# Design review: a minibinder against a Chitinophagaceae SGNH/GDSL hydrolase

The binder covers a mixed surface on an SGNH/GDSL hydrolase family protein from Chitinophagaceae. Helices present aliphatic, aromatic and polar side chains beside a short strand, which offers a glutamate and exposed backbone, and loops border the site. The 86-residue binder meets it mainly through its second and third helices and the loop preceding them.

Target sequence: MKPQTWLALGDSYTIGEGVPLHDSYPYQALQMLRAGGRAFHAPEIVARTAWTSHELIAHVQQIHLQPTYDYVSLLIGVNDQYRGLKEDDYESSFEWLAEKALLLTRGLAAHVTVLSIPDWGVTPYAAGRDTHAAIDRHNAINRNISTRKGFHYIDITEEYRRTGGLAENVVEDGLHPSAAVYRRWAEALVKNL

Starting binder: MGRLFDRLARPNDPKNHRFEAALQWQFSSNDAVRQFQRALRLLFAGRRDEARRILRDFLRENAEGIDEIDSPEMRELARALREELR

Predicted starting complex, target first:
């Protein structure tokens, strides 16, 4: 059986800031798929802590991706919101990334999965800052684009709002998810790979 | 001997998981990890000579970063690659 290929696009929440990379949600998903008998190469991960959507685009344009992948996942926009960047600019960048992801899966929209951005405002790091409405507006943007293009969409935001305020669910920085939270994201993701 | 390459051509081998993660962590911001991953796909496809060339370049270009990885799985891999590609 030919192993499947997968490109994971994102930021700190994809590269797993604060946990070993094998506990990031892409690598936990990989382990689950391989344990279930699916043949997958390790995901190519294009993600860096603090990246906004436009910084992810800039990097994608500078590196040598494969011409196509069997699957693409995308989780981006938390830092667009964190830095107070214009939502119209986020929408334009997300549209570009979504179209790129679609092209990279040879037009197979069901092979693209978008994860919503986490509401970091519930975490100890936020120190009482209220991000709820702004996160919802960003997720409305990424969900609307995803739905129009026929992508799978995973809402990780509602669950994280319930759990991300608990110290055991964030790493030492009080912001980024623990391995246990990433496991739940991975469990949702593998259903679409 | 090609035993290492036979193992690397089996992506579901449990020994691959931890060194794959270690490589991605060390080289997450550049093409080095994608270079290595491309070689593994070539090994699976039976294109060993192409994979060998890429892995030699990878080892040459990234020797210092590879030596920095604190992972028994990666140290074993690096040793075996250097032996295989001598």
């Amino acid at each position: 059986m030919k192993p499947q290929t997968w490109l994971a696009l994102g930021d700190s929440y994809t590269i797993g800031e604060g946990v070993p990379l094998h506990d990031s949600y892409p690598y936990q998903a990989l382990q689950m798929l391989r344990a279930g008998g699916r043949a997958f190469h390790a995901p190519e991960i294009v993600a860096r802590t603090a990246w906004t959507s436009h910084e992810l685009i800039a990097h994608v344009q500078q590196i040598h991706l494969q011409p196509t992948y069997d699957y693409v996942s995308l989780l981006i926009g938390v830092n667009d919101q964190y830095r107070g960047l214009k939502e119209d600019d986020y929408e334009s960048s997300f549209e570009w990334l979504a179209e790129k992801a679609l092209l990279l899966t040879r037009g197979l929209a069901a092979h693209v999965t978008v994860l919503s951005i986490p509401d970091w405002g519930v975490t100890p790091y936020a120190a009482g800052r209220d991000t709820h409405a702004a996160i919802d507006r960003h997720n409305a943007i990424n969900r609307n684009i995803s739905t129009r293009k026929g992508f799978h969409y995973i809402d990780i935001t509602e669950e994280y709002r319930r759990t991300g305020g608990l110290a055991e669910n964030v790493v030492e920085d009080g912001l980024h998810p623990s391995a246990a939270v990433y496991r739940r994201w991975a469990e949702a993701l593998v259903k679409n790979l | 001997m090609g035993r290492l390459f036979d193992r690397l051509a089996r992506p579901n081998d449990p020994k691959n998981h931890r060194f794959e993660a270690a490589l991605q962590w060390q080289f997450s911001s550049n093409d080095a990890v994608r270079q290595f991953q491309r070689a593994l796909r070539l090994l699976f496809a039976g294109r060993r000579d192409e994979a060998r060339r890429i892995l030699r370049d990878f080892l040459r270009e990234n020797a210092e970063g590879i030596d920095e990885i604190d992972s028994p799985e990666m140290r074993e891999l690096a040793r075996a690659l250097r032996e295989e590609l001598r």

All structures and binding effects here are computed predictions, not measurements. Each mutant is built on and compared with the reference, the best design up to that point, beginning with the starting binder.

## 1. D31P

D31P is predicted to impair binding. In the reference, binder D31 sits early in helix 3, resting against target I63 and hydrogen bonding to target H64. Proline cannot make that side-chain bond and also restricts the backbone. Either could matter, but the mutant cannot be placed reliably on the target.

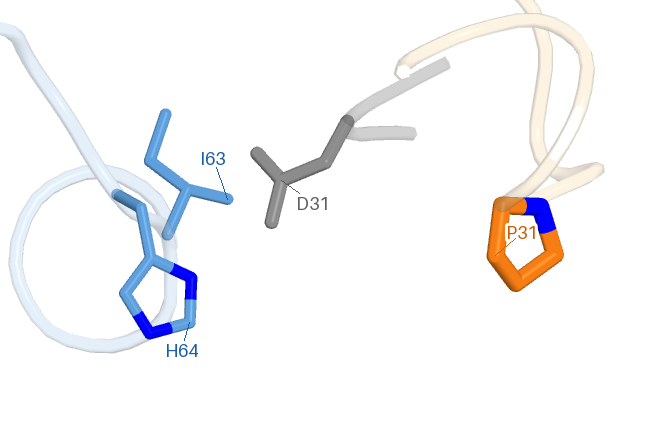
D31P is overlaid on the reference pose near target I63 and H64, with the old side chain gray, the new one orange and target residues blue. Here and below, any dashes link polar atoms that lie close in one sampled model; the description keeps to bonds found in a majority of the models.

## 2. H17F/R34Y

For H17F/R34Y, we'd expect weaker binding than the reference's. Binder H17, in helix 2, lies against target Y27 and Q31, while binder R34, in helix 3, lies against target E44 and I63. Phenylalanine removes hydrogen-bonding groups, and tyrosine removes a positive charge beside an acid. The mutant's position is uncertain, and neither replacement can be singled out.

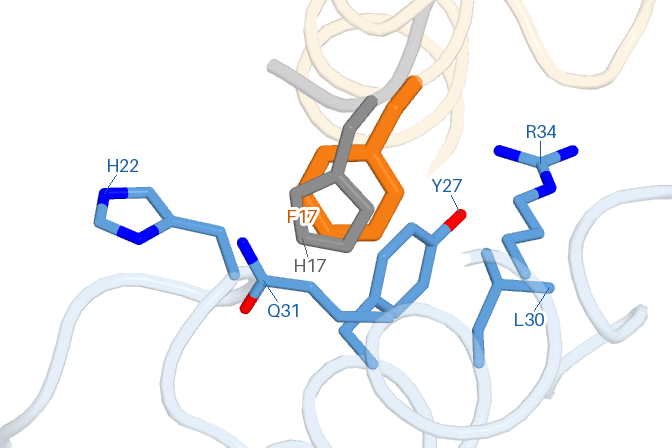
H17F is shown with target Y27, L30, Q31 and R34.

## 3. S29P/R34K

S29P/R34K versus the reference: weaker, by prediction. Binder S29, in the loop before helix 3, only grazes target R48 and H59. Lysine keeps the charge of binder R34 near target E44 but lacks its broad guanidinium group. With no dependable model of the complex, a stiffened loop and a poorer side-chain fit both remain possible causes.

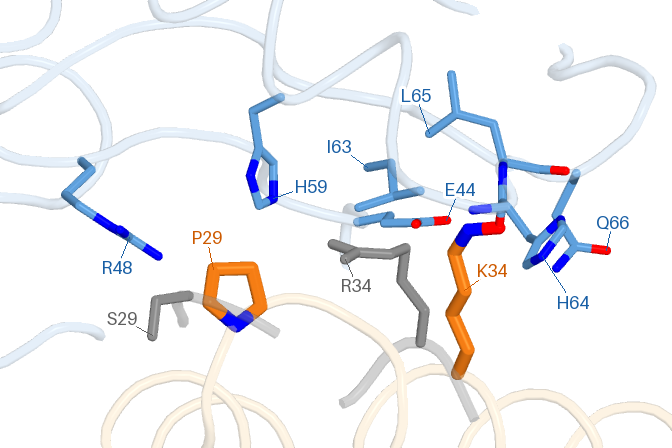
S29P and R34K appear with target E44, R48, H59 and I63.

## 4. R34M

R34M makes the binder less sticky toward the target in the prediction. Methionine could in principle lie against target I63 as arginine does, but it offers no charge to target E44. Although no clear pose emerges, this single replacement shows that binder R34 matters and suggests that a long nonpolar chain is not enough.

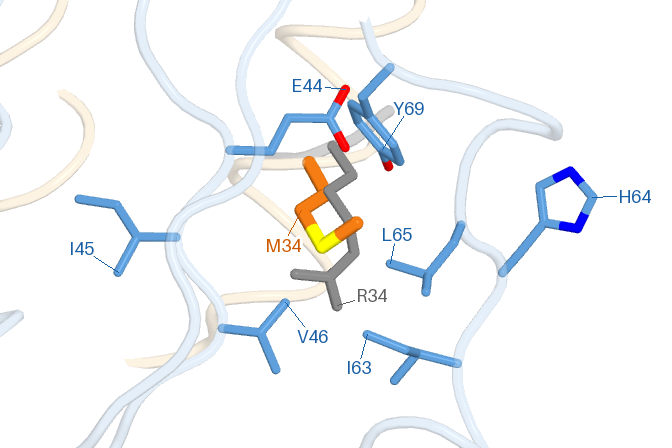
R34M is drawn among target E44, V46, I63 and H64.

## 5. Q24R/W25R

Q24R/W25R lowers predicted binding. In helix 2 of the reference, Q24 fits against target L21, Y27 and I45 and hydrogen bonds to the backbone of target P43, while binder W25 covers target L21. Two arginines plausibly bring too much charge to this largely nonpolar patch, though the mutant's own contacts are unresolved.

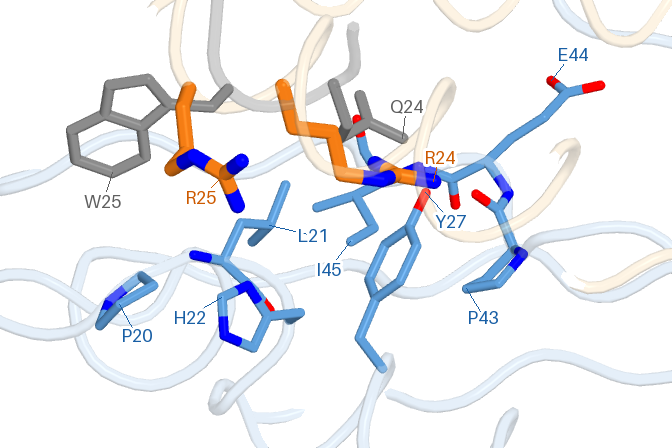
Q24R and W25R are overlaid on the reference pose near target L21, Y27, P43 and I45.

## 6. R34E/R41A

R34E/R41A is expected to bind more weakly than the reference. Both binder arginines contact target E44 from helix 3. Binder R41 forms a salt bridge with it, leans on target H41 and hydrogen bonds to target Q66. Removing both positive charges and adding an acid could repel target E44, but there is no trustworthy pose, and the two effects are not separated.

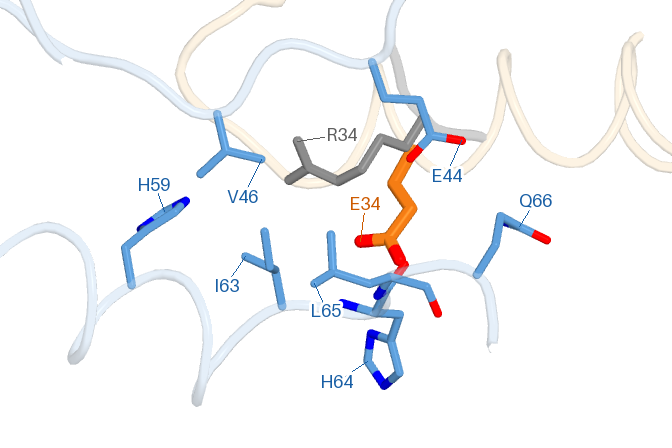
R34E is superimposed on the reference pose beside target E44, I63 and H64.

## 7. N12L/Q24R

Against the reference, N12L/Q24R gives weaker computed binding. Binder loop residue N12 touches target R34 and hydrogen bonds to the backbone of target R38 and F40, which a leucine side chain cannot do. Arginine may also be too long to reproduce the bond from binder Q24 to target P43. Either explanation is tentative, since the mutant's placement is unclear.

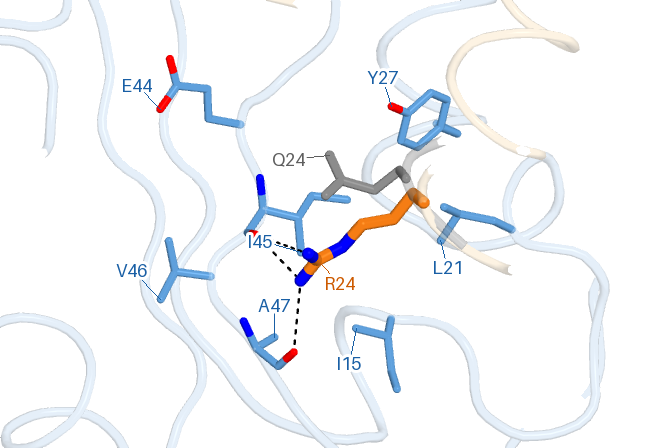
Q24R is shown with target L21, Y27, E44 and I45.

## 8. E20K/A21M

E20K/A21M loosens the binder's modelled hold on the target. In helix 2, binder E20 forms a salt bridge with target R34, and binder A21 nestles among target L21, H22 and Y27. Lysine reverses the charge, and methionine may overfill a space suited to a methyl group. No reliable structure distinguishes these possibilities.

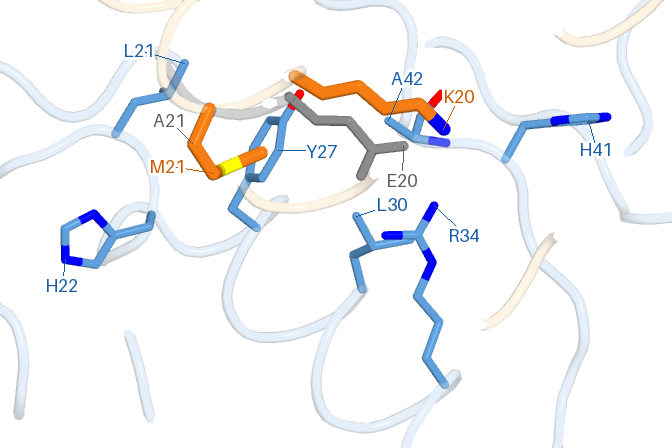
E20K and A21M are overlaid on the reference pose with target L21, H22, Y27 and R34.

## 9. H17R/E20I

H17R/E20I is computed to impair binding. Arginine replaces the binder ring that rests on target Y27 and Q31, and isoleucine removes the acid paired with target R34. That target arginine may now face a like charge with nothing to offset it, although the new arrangement cannot be established.

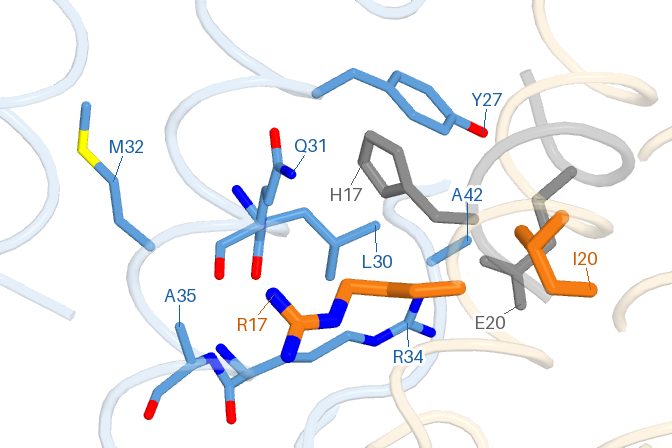
H17R and E20I are laid onto the reference pose near target Y27, Q31 and R34.

## 10. E20I/R41L

For E20I/R41L, we'd expect binding to fall below the reference's. The pair removes the binder's half of two salt bridges, from position 20 to target R34 and from position 41 to target E44. The mutant has no convincing docked position, and the result does not show that both bridges are needed. The starting binder remains the reference.

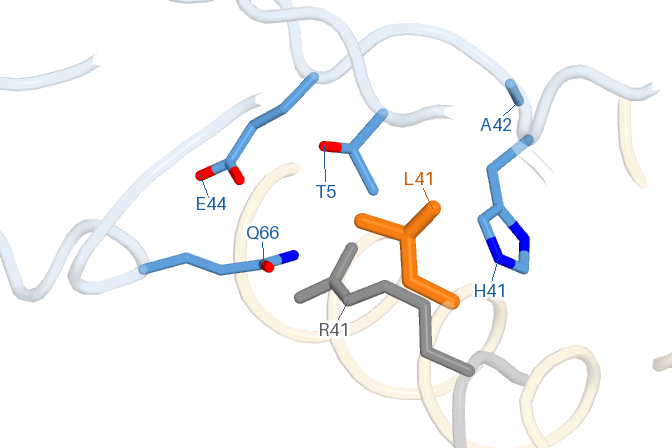
R41L appears with target H41, E44 and Q66.

## 11. H17N

H17N versus the reference: far stronger predicted binding. Where histidine rests against target Y27 and Q31, the smaller asparagine hydrogen bonds to target Q31 and R34. Binder Q24 also gains a hydrogen bond to target Y27.

The binder's loop adjusts too. Its N12 trades a bond to the backbone of target R38 for one to that of target R34. Its P11 now rests on target R34, giving up a backbone bond there and contact with target H41. A better fit at position 17 may let the whole segment settle. H17N is carried forward.

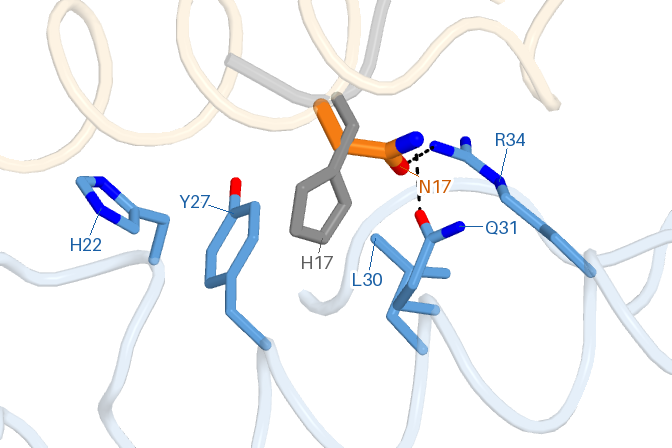
H17N is shown with target Y27, L30, Q31 and R34.

## 12. R41A/S71D

R41A/S71D renders the binder stickier in the prediction. Alanine gives up the salt bridge to target E44 and the contact with target H41, and sits against target P3 instead. Binder loop position 71 goes from no steady contact to brushing target H22.

Elsewhere, binder P14, E20 and R34 gain contacts with target Q31, A42 and Q66, respectively. Binder N12 and D31 lose their hydrogen bonds to target R34 and H64, and binder W25 leaves target I15. The bridge from position 41 appears dispensable, though neither replacement can take sole credit. Both join N17 in the reference.

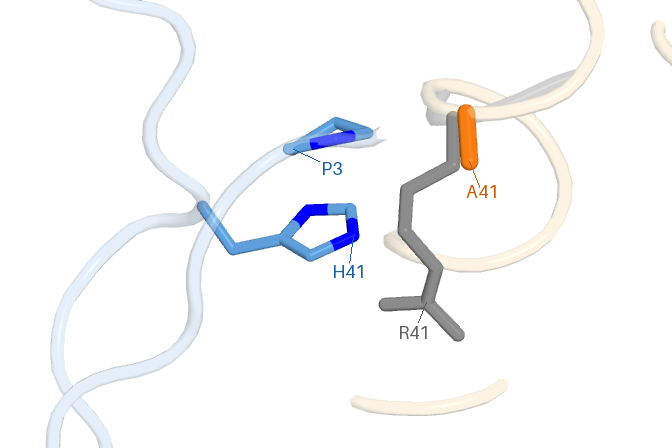
R41A is drawn near target P3 and H41, with the previous binder laid onto the new pose.

## 13. D13P/N30M

D13P/N30M is predicted to impair binding severely. Binder D13, in the loop, only skims target Q31, and binder N30, in helix 3, only skims target E44. Such light contacts do not explain the loss, and the mutant cannot be positioned with confidence. Proline might distort the loop carrying binder P11 and N12. The reference is unchanged.

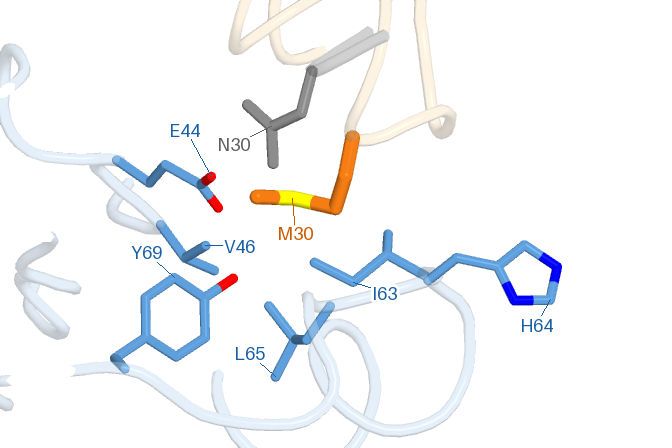
N30M is shown among target E44, V46, I63 and H64.

## 14. E20D/Q37E

For E20D/Q37E, expected binding is far weaker than the reference's. Aspartate shortens the binder's reach toward its salt-bridge partner, target R34. Binder Q37, in helix 3, lies on target H41 and hydrogen bonds to the backbone of target A42; glutamate lacks its amide donor and adds negative charge near target E44. Both are plausible costs, but the mutant's geometry is uncertain. Neither replacement is kept.

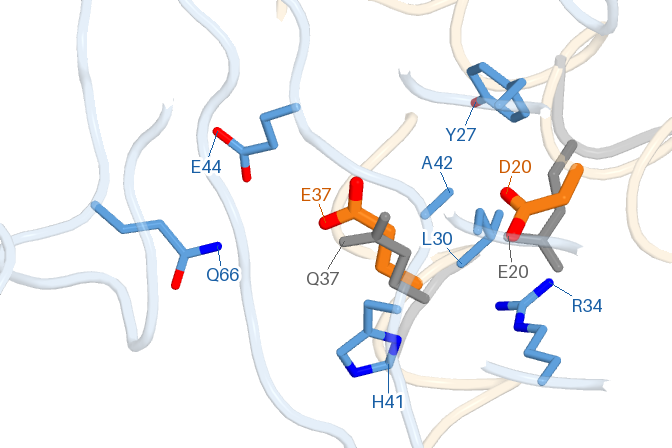
E20D and Q37E are overlaid on the reference pose with target R34, H41, A42 and E44.

## 15. Q24D/E84Y

Compared with the reference, Q24D/E84Y has far weaker modelled binding. Binder D24 still touches target L21 and hydrogen bonds to target Y27, but it loses glutamine's packing against target I45 and its bonds to the backbone of target P43 and I45. Binder E20 also leaves target A42.

Position 84, in binder helix 5, has no lasting target contact before or after. The likelier cause is therefore the shorter aspartate with no amide donor, though it is not tested alone. The reference stands.

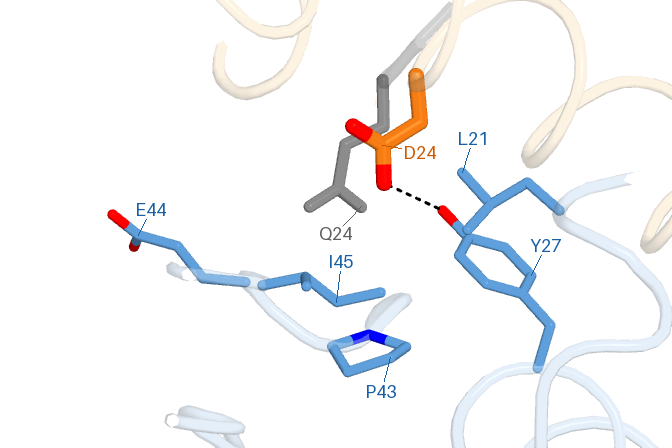
Q24D appears with target L21, Y27, P43 and I45.

## 16. N17L/N30H

N17L/N30H tightens the binder's predicted grip. Leucine gives up asparagine's hydrogen bonds to target Q31 and R34 and lies against target L30 and Q31. Binder H30 makes only glancing contact with target E44, as asparagine does, and with target V46.

Binder P11 regains its backbone bond to target R34, N12 meets target A35, and W25 returns to target I15. Binder N12 and P14 lose contacts with target Q31, and binder E20 loses target A42. Nonpolar packing at position 17 may outweigh the lost bonds, but H30 could contribute. Both replacements are kept.

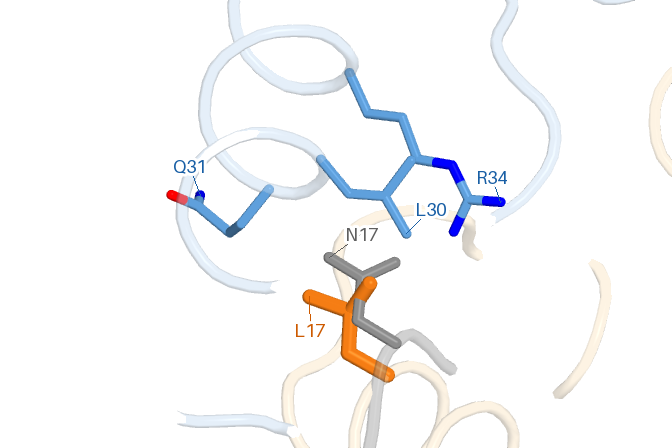
N17L is shown with target L30, Q31 and R34.

## The best design and what the target wants

The best design is H17L/N30H/R41A/S71D relative to the starting binder, and its predicted binding is far stronger, with a confidently modelled interface.

Final binder: MGRLFDRLARPNDPKNLRFEAALQWQFSSHDAVRQFQRALALLFAGRRDEARRILRDFLRENAEGIDEIDDPEMRELARALREELR

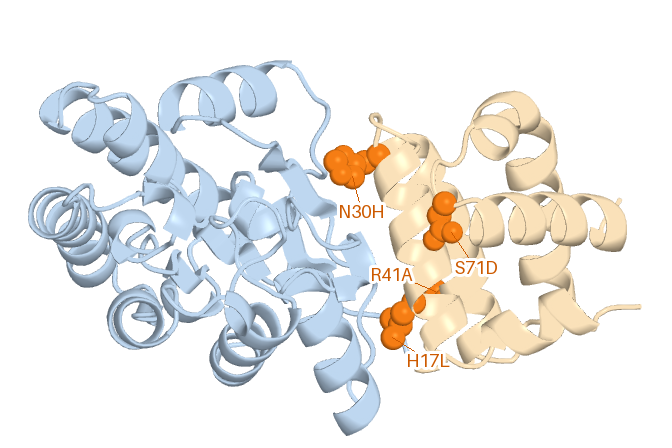
The whole final complex shows the target in pale blue, the binder in pale orange and side chains that differ from the start as orange spheres.

On binder helix 2, the predictions favor glutamine at 24, whose amide reaches target Y27 and the backbone of target P43 and I45, and glutamate at 20, paired with target R34. Small A21 and aromatic W25 cover the patch around target L21. Position 17, facing target Q31, does well with asparagine or, alongside H30, leucine, which suggests that moderate size matters more than polarity.

On helix 3, they favor arginine at 34, which in the best design forms a salt bridge with target E44 and bonds to the backbone of target H64. Glutamine at 37 bonds to the backbone of target A42, and alanine suffices at 41 beside target P3. In the binder's loop, P11 and N12 hold target R34 and A35.

The predictions argue against replacing binder R34, putting a charge at 24, shortening or removing the acid at 20, and placing proline at 13, 29 or 31. Apart from D31P and R34M, these cautions rest on paired replacements and are less certain for any one position.